The starting design is a nanobody of 117 residues, modelled against a mostly helical site on the UPF0122 protein Apau_0771 from Synergistaceae. All structures and binding effects described here come from computer prediction, not from laboratory experiments.

Target sequence: MEPEKRLEERLRMGRLYDRYGALLTPKQREACDLVLLQDWSLAEAASALGVTRQGIHDLIQRSREHLEEAEAALGFLKERQKLHRALADLVGRHREELPEPFVRELFVLIEPEEGDSADV

Starting nanobody: QVQLQESGGGLVEAGGSLRLSCLGSGLLSKFWKTGWFRQAPGKEREFVASINWSGDDTNYADSVKGRFTISRDNAKNTVYLQMSSLKPEDTAVYYCAGFDDSGDFVWGQGTQVTVSS

Predicted structure:
Amino acid sequence: MEPEKRLEERLRMGRLYDRYGALLTPKQREACDLVLLQDWSLAEAASALGVTRQGIHDLIQRSREHLEEAEAALGFLKERQKLHRALADLVGRHREELPEPFVRELFVLIEPEEGDSADV
Amino acid sequence: QVQLQESGGGLVEAGGSLRLSCLGSGLLSKFWKTGWFRQAPGKEREFVASINWSGDDTNYADSVKGRFTISRDNAKNTVYLQMSSLKPEDTAVYYCAGFDDSGDFVWGQGTQVTVSS
Repeated sequence: MEPEKRLEERLRMGRLYDRYGALLTPKQREACDLVLLQDWSLAEAASALGVTRQGIHDLIQRSREHLEEAEAALGFLKERQKLHRALADLVGRHREELPEPFVRELFVLIEPEEGDSADV
Repeated sequence: QVQLQESGGGLVEAGGSLRLSCLGSGLLSKFWKTGWFRQAPGKEREFVASINWSGDDTNYADSVKGRFTISRDNAKNTVYLQMSSLKPEDTAVYYCAGFDDSGDFVWGQGTQVTVSS
């Protein structure tokens, strides 16, 4: 079983929604807000939006597909991660030359606020 | 936050050409790609084309490949979409989109393209 992979997939969906949510329809955004941001069950979201549980599941699934298509096209998350890895490598090569407070400040600046720094 | 400004849409016959412009007004980040999306009535917005800052990394949806060309003029803060061999199915509102320096996704208000048969 891969609970870390399931958590990573959920975190990715959240990051995609934060960046590309404007591409979704209003109904898709309502479903994503309830289920992804507010952690509602599918049944609770279905009741609130006046659709079936399958309807919510389909809205979320289509939203994920649409958000992934946008990321494939624009690559914001991919390029940000690439930049952060390159900066971490640069700092690592020069660690003995750099003051520790400078290194701490740099990592604060390049660390995503959504907690994406676990890959150091 | 200032929005992107699209222009150049209009009515054109099938087989015709249009050039869309997207004025970024200095809002678009140099680190992230910019693209065009379109939305036909009752449909989701779909990807059309994307370009990086230097212009050497472009991508196109299969439905427009070979007919549309994305380009940019960074001195004018403008991204272009040259559309050729237009078809009625290209009828949509076309949106320019990208990311600002804070990493926030930004759109324009769109420009209508209508292709008559």

Numbering runs sequentially along each chain, with no antibody scheme applied. The binder's framework residues Phe37, Phe47 and Trp107, with CDR3 residues Phe99 and Phe105, cover a largely nonpolar surface formed by the target's Tyr20, Ala22, Leu23, Ala73, Leu74 and Phe76. In CDR1, Trp32 lies against the target's Phe76, Glu79 and Arg80. Salt bridges join binder Glu44 to target Arg62, and binder Asp104 to target Arg19.

## Round 1

Can the F99P variant out-bind the starting design? No, it is predicted to tie, so the start remains the working design. Proline gives up the CDR3 ring's contacts with the target's Tyr20, Leu74 and Phe76. Binder Phe105 now reaches Phe76, and Asp104 trades target Arg19 for Arg80, rearrangements that may offset the loss.

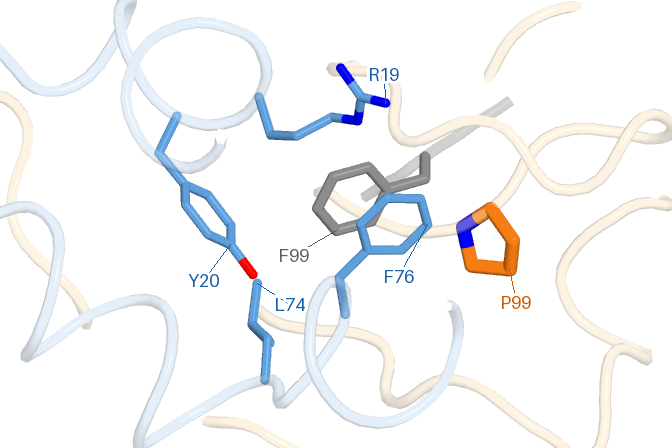
F99P near target Arg19, Tyr20, Leu74 and Phe76, with the old side chain gray, the new one orange and target residues blue. Only one of the repeated predictions is pictured each time, with dashes for its possible hydrogen bonds; some don't hold up in repeat predictions, and the text doesn't count them.

## Round 2

Does F105K favour binding or disfavour it? It strongly disfavours it, in the model. Phenylalanine rests against the target's Tyr20, Leu23 and Leu74, whereas lysine lies along Arg19 and hydrogen-bonds to the Asp18 backbone. Uncovering a nonpolar patch while bringing two positive side chains together is probably a poor trade.

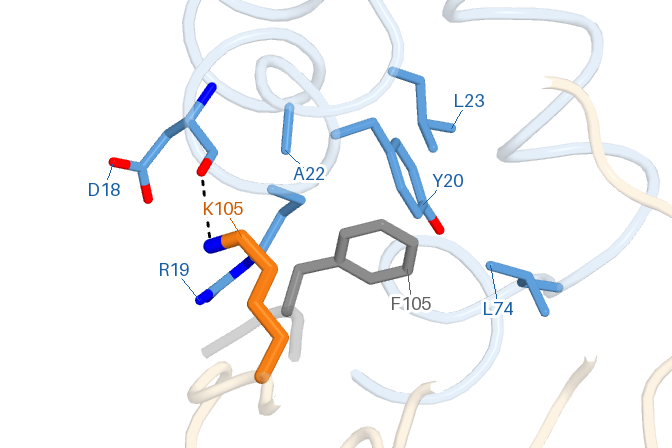
F105K with target Asp18, Arg19, Tyr20, Leu23 and Leu74.

## Round 3

What is the expected affinity change for G35R, F99L and S102A together? A large decrease. Binder Gly35 only grazes target Leu74, Ser102 grazes Arg19, and Phe99 sits on the nonpolar patch. The variant cannot be placed reliably. A bulky arginine near Leu74 is a plausible cause, but the replacements are not separated.

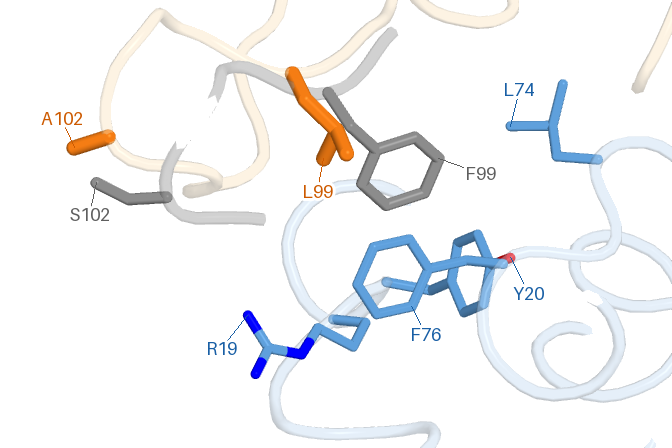
F99L and S102A laid onto the earlier pose, with target Arg19, Tyr20, Leu74 and Phe76.

## Round 4

Is F105G predicted to improve on the working design? No, it is a step backward. Glycine keeps none of the ring's contacts with the target's Tyr20, Leu23 and Leu74, and binder Ser50 loses its hydrogen bond to target Ala73. The setback is smaller than with lysine, perhaps because no charge is added.

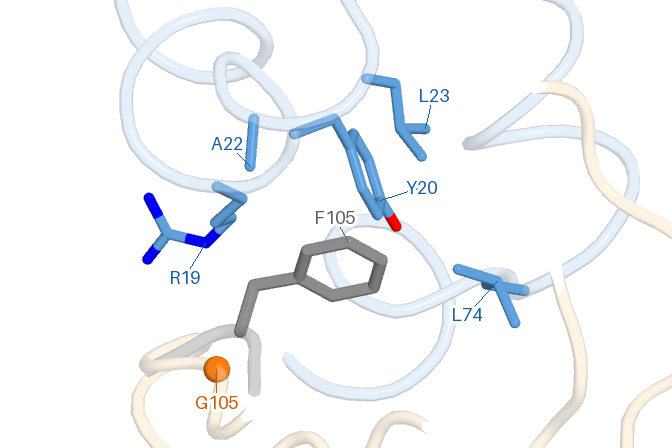
F105G with target Tyr20, Leu23 and Leu74.

## Round 5

Can a variant with S50L, D104W and F105Q out-bind the working design? Yes, it is predicted to, and it becomes the working design.

In CDR2, Leu50 exchanges serine's hydrogen bond to the target's Ala73 backbone for nonpolar contact with Leu74 and Phe76. Trp104 gives up the salt bridge to target Arg19 and finds no steady partner, while Gln105 leaves the nonpolar patch and hydrogen-bonds to the Arg19 backbone. The pose shifts, adding a salt bridge from binder Lys33 to target Glu79 and a hydrogen bond from binder Glu44 to target His66. Leucine may take over some of the lost ring's work, but the credit belongs to the set.

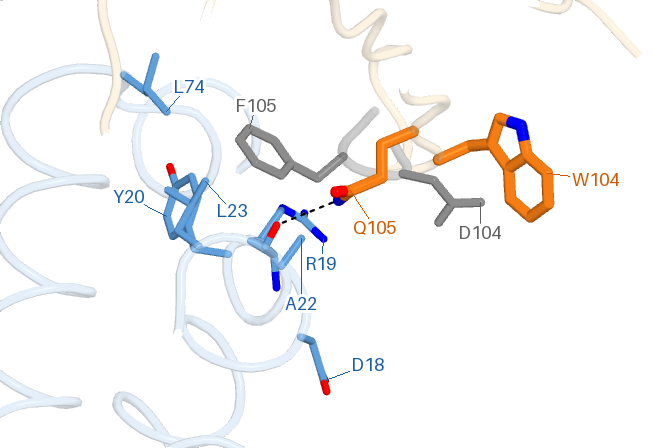
F105Q and D104W with target Asp18, Arg19, Tyr20, Leu23 and Leu74.

## Round 6

Does F99E favour binding or disfavour it? The prediction strongly disfavours it. Like the phenylalanine, glutamate touches target Phe76, and it adds a salt bridge to Arg19, but binder Gln105 loses its hydrogen bond. The new ion pair apparently cannot pay for that loss and for a charge beside an aromatic surface.

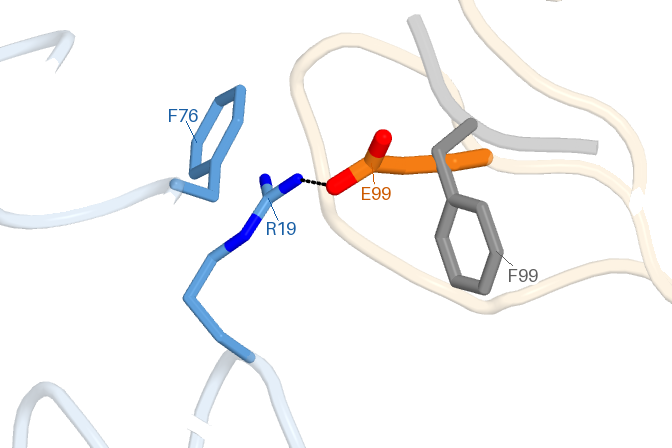
F99E with target Arg19 and Phe76.

## Round 7

What affinity change is expected from W32L? A decrease. In this pose, the CDR1 tryptophan only brushes target Glu79, and leucine makes no lasting contact. So small a change in contacts does not explain the result.

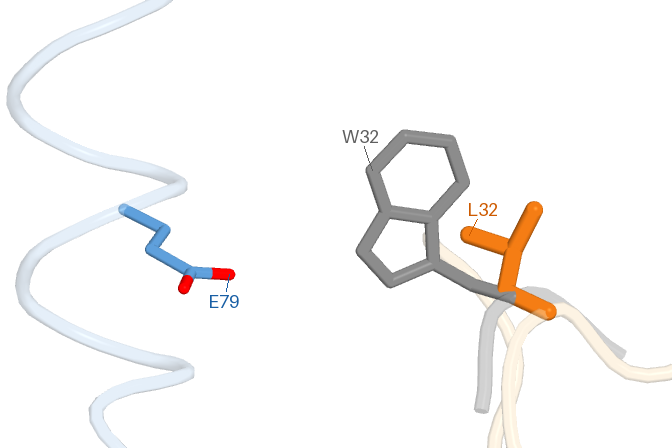
W32L with target Glu79.

## Round 8

Is G103E predicted to be an improvement? No, it is a large step backward. The CDR3 glycine makes only glancing contact with target Arg19, and with glutamate the model finds no dependable arrangement. Although Arg19 is positive, its neighbour Asp18 is negative and might repel the new side chain.

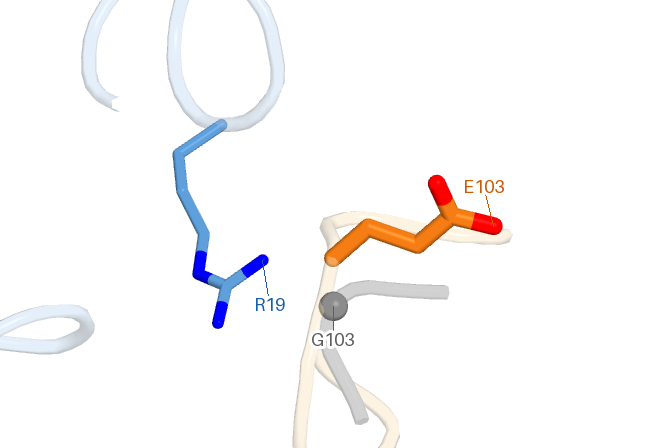
G103E laid onto the earlier pose, with target Arg19.

## Round 9

Can K33N out-bind the working design? No, it is predicted to fall far short. Lysine lies against target Phe76 and forms a salt bridge with Glu79, while the asparagine variant has no trustworthy pose. A short, neutral side chain probably cannot supply either the reach or the charge.

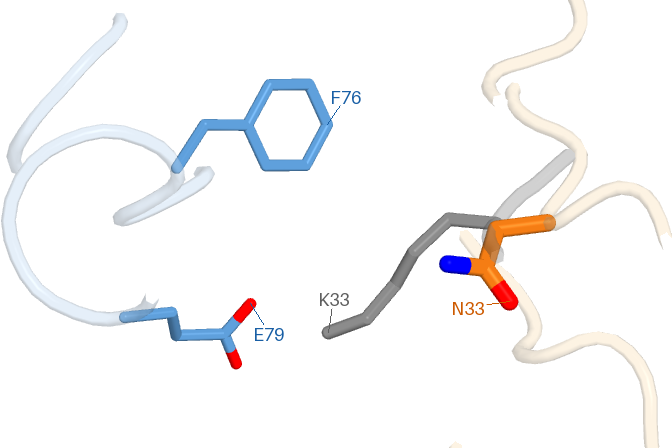
K33N laid onto the earlier pose, with target Phe76 and Glu79.

## Round 10

Do N59E, F99Y and D101E together favour binding or disfavour it? They heavily disfavour it, by prediction. Binder Asn59 hydrogen-bonds to the target's Ala73 backbone, Phe99 touches Phe76, and the backbone of Asp101 bonds to Arg80. The variant's placement is uncertain, and this round alone cannot assign blame.

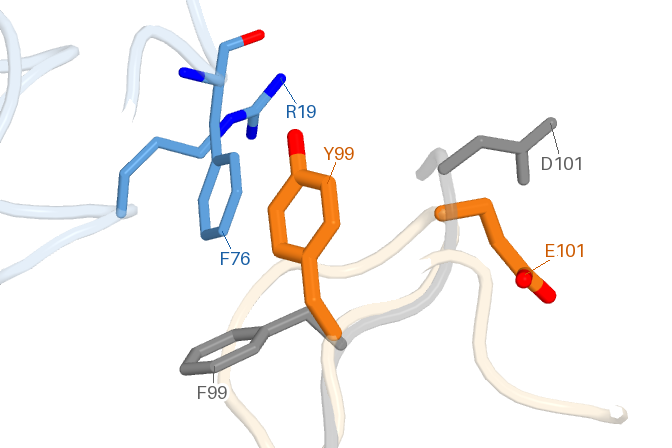
F99Y and D101E laid onto the earlier pose, with target Arg19 and Phe76.

## Round 11

What is the expected affinity change for K33G, N59D and S102G? A steep decrease, with no credible pose. Glycine removes Lys33's means of reaching target Phe76 and Glu79, and aspartate lacks the amide with which Asn59 can donate a hydrogen bond to target Ala73. Ser102 only skims the target's Arg19 and Arg80. Round 9 suggests that losing the lysine could be enough.

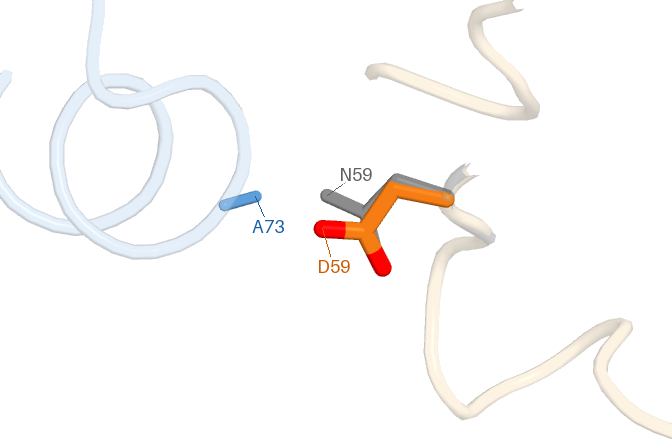
N59D laid onto the earlier pose, with target Ala73.

## Round 12

Is F99N predicted to improve on the working design? No, it is a major step backward. A small polar amide replaces the ring touching target Phe76, and the model no longer settles on a pose. This design seems to need the ring more than the start did, possibly because binder Phe105 is no longer there to compensate.

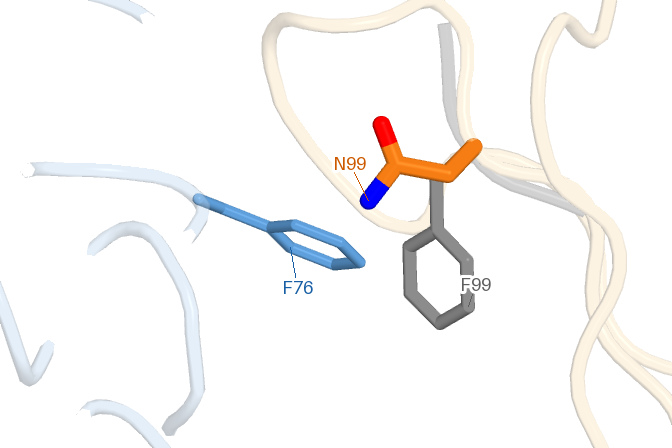
F99N laid onto the earlier pose, with target Phe76.

## Round 13

Can Q105L out-bind the working design? No, it falls well short in the prediction. Leucine meets target Tyr20 but cannot make glutamine's hydrogen bond to the Arg19 backbone. The pose shifts, separating binder Lys33 from target Glu79 and binder Leu50 from target Phe76. Glutamine may therefore help hold the whole binder in position.

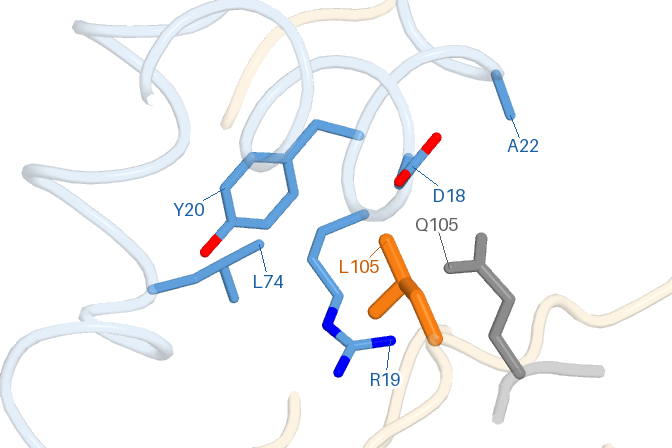
Q105L with target Asp18, Arg19, Tyr20 and Leu74.

## Round 14

Does F99Y alone favour binding or disfavour it? It sharply disfavours it, according to the model. Tyrosine adds only a hydroxyl to the ring beside target Phe76, yet no reliable pose emerges. The site may lack room or a partner for that group, and this replacement could by itself account for round 10.

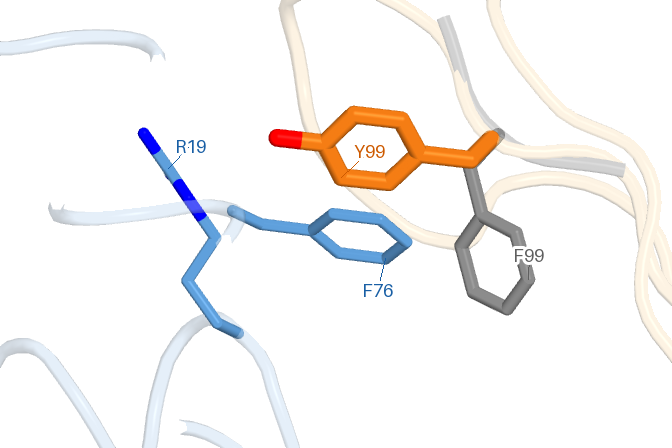
F99Y laid onto the earlier pose, with target Arg19 and Phe76.

## Round 15

What affinity change is expected from W32G, F99R and Q105I? A large decrease. Position 32 still just grazes target Glu79, and Arg99 keeps contact with Phe76. Ile105 swaps the hydrogen bond to target Arg19 for contacts with Tyr20 and Phe76. Binder Lys33 loses its salt bridge, echoing round 13, though any of the replacements could contribute.

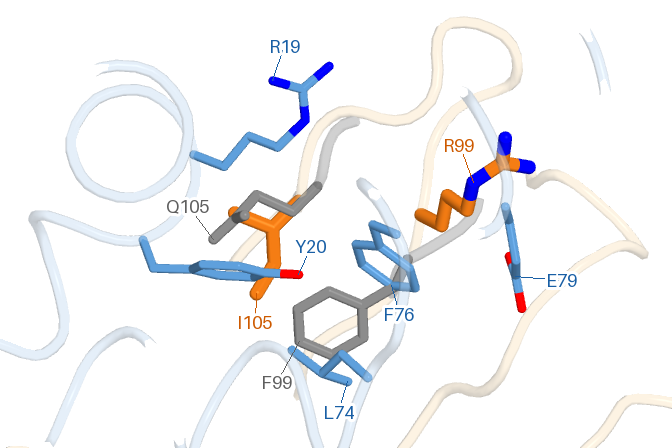
Q105I and F99R, with the old binder laid onto the new pose, near target Arg19, Tyr20, Phe76 and Glu79.

## Round 16

Is L50K predicted to be an improvement? No, it is a long step backward. Leucine nestles against the target's Leu74 and Phe76, whereas the lysine variant cannot be positioned with confidence. Burying a charge against these nonpolar side chains is likely to be costly.

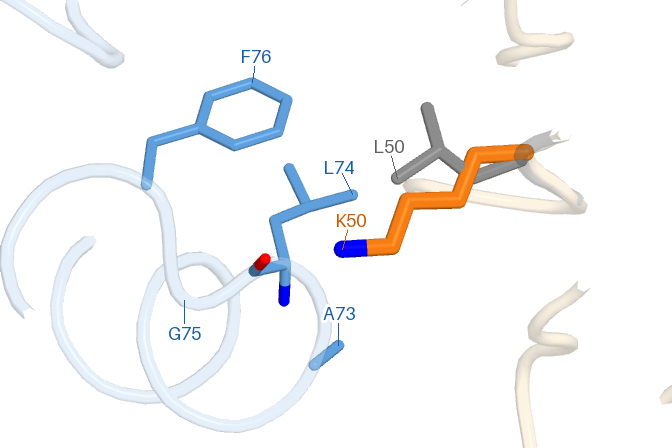
L50K laid onto the earlier pose, with target Ala73, Leu74 and Phe76.

## Round 17

Can G103N out-bind the working design? Yes, the model says it can, and it becomes the new working design. Where glycine only brushes target Arg19, asparagine rests against Asp18. Binder Phe99 now touches Arg19, and binder Asp100 gains both a backbone hydrogen bond and a salt bridge to it.

Asparagine may settle CDR3 into a shape that grips this arginine. The position evidently has room for a side chain, so glutamate's charge or extra length is the likelier problem in round 8.

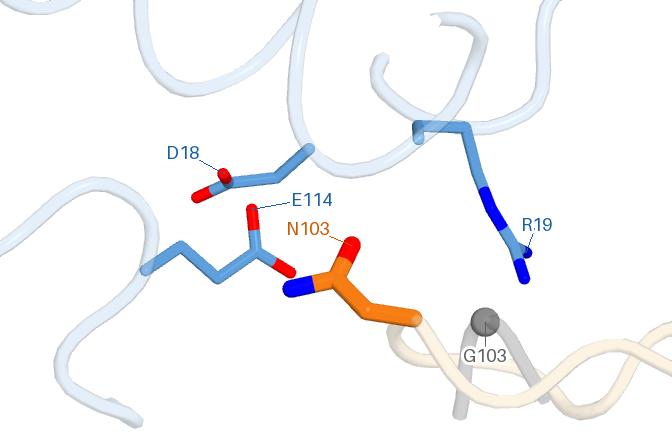
G103N with target Asp18, Arg19 and Glu114.

## Round 18

Do W32G, K33R and Q105L favour binding or disfavour it? They are predicted to disfavour it greatly, and the pose becomes uncertain. Glycine removes the ring that now lies against the target's Phe76 and Glu79, while arginine keeps Lys33's charge but changes its shape. Leucine cannot keep the hydrogen bond to target Arg19 and already fares badly alone, so arginine cannot be judged here.

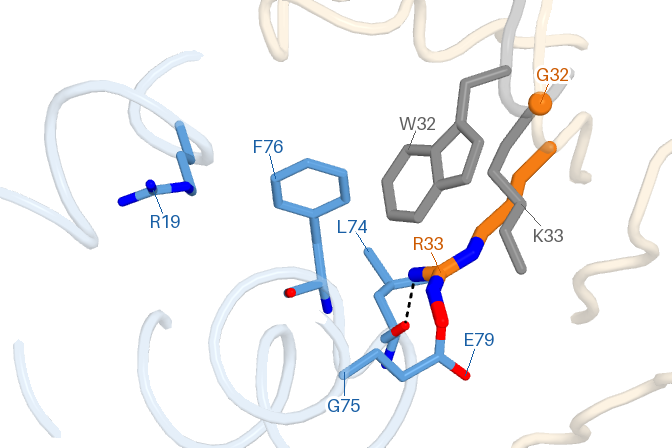
K33R and W32G with target Leu74, Phe76 and Glu79.

## Round 19

What is the expected affinity change for L50P, F99M and D100E? A large decrease, with no convincing placement. Binder Leu50 covers target Leu74 and Phe76, Phe99 touches Arg19 and Phe76, and Asp100 pairs with Arg19. Proline might distort the strand at position 50, but the other replacements also alter contacting residues, so the cause stays open.

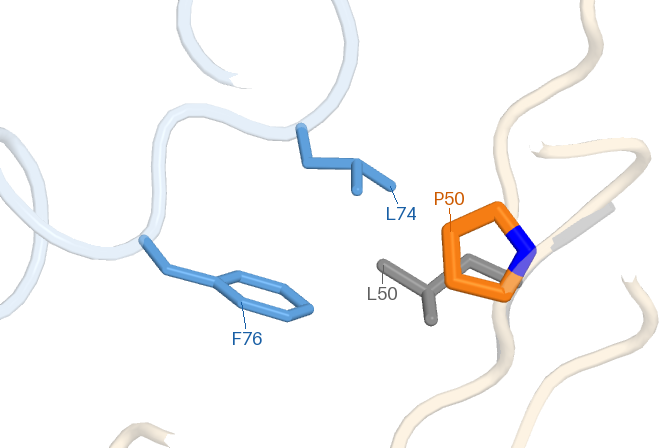
L50P laid onto the earlier pose, with target Leu74 and Phe76.

## What the target wants

The best design is the one from round 17, carrying S50L, G103N, D104W and F105Q. It is predicted to bind far better than the start, with a confidently modelled interface.

Final nanobody: QVQLQESGGGLVEAGGSLRLSCLGSGLLSKFWKTGWFRQAPGKEREFVALINWSGDDTNYADSVKGRFTISRDNAKNTVYLQMSSLKPEDTAVYYCAGFDDSNWQVWGQGTQVTVSS

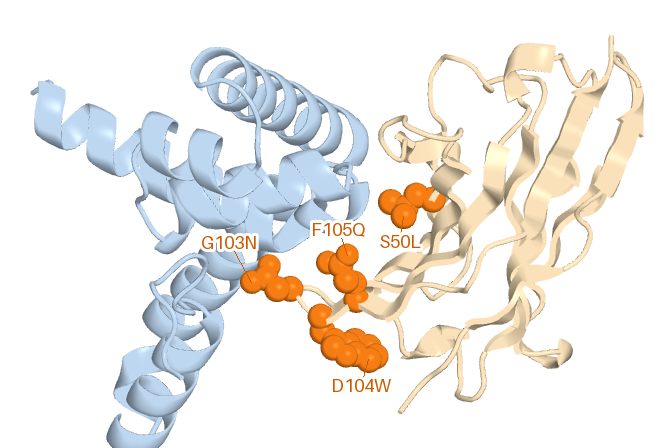
The final complex, with the target pale blue, the binder pale orange and the side chains that differ from the start as orange spheres.

The predictions favour nonpolar cover for the target's Leu23, Leu74 and Phe76. Binder Leu50 and Phe99 supply it alongside Trp32 and the framework's Phe37, Phe47 and Trp107, although those framework residues are never varied. Around that core, binder Lys33 pairs with target Glu79, Glu44 meets Gln28, Arg62 and His66, and Asn59 bonds to the Ala73 backbone.

At the target's Asp18 and Arg19, the predictions favour neutral amides at binder positions 103 and 105, with Asp100 providing the salt bridge. Trp104 bonds to Arg19 through its backbone, and the value of its ring is not established.

In this pose, the replacements to avoid are a positive charge at binder position 50, a polar group at 99 (even tyrosine's hydroxyl), glutamate at 103, leucine at 105 and smaller side chains at 32 or 33. A new contact counts for little in these predictions if it disturbs those already holding the binder in place.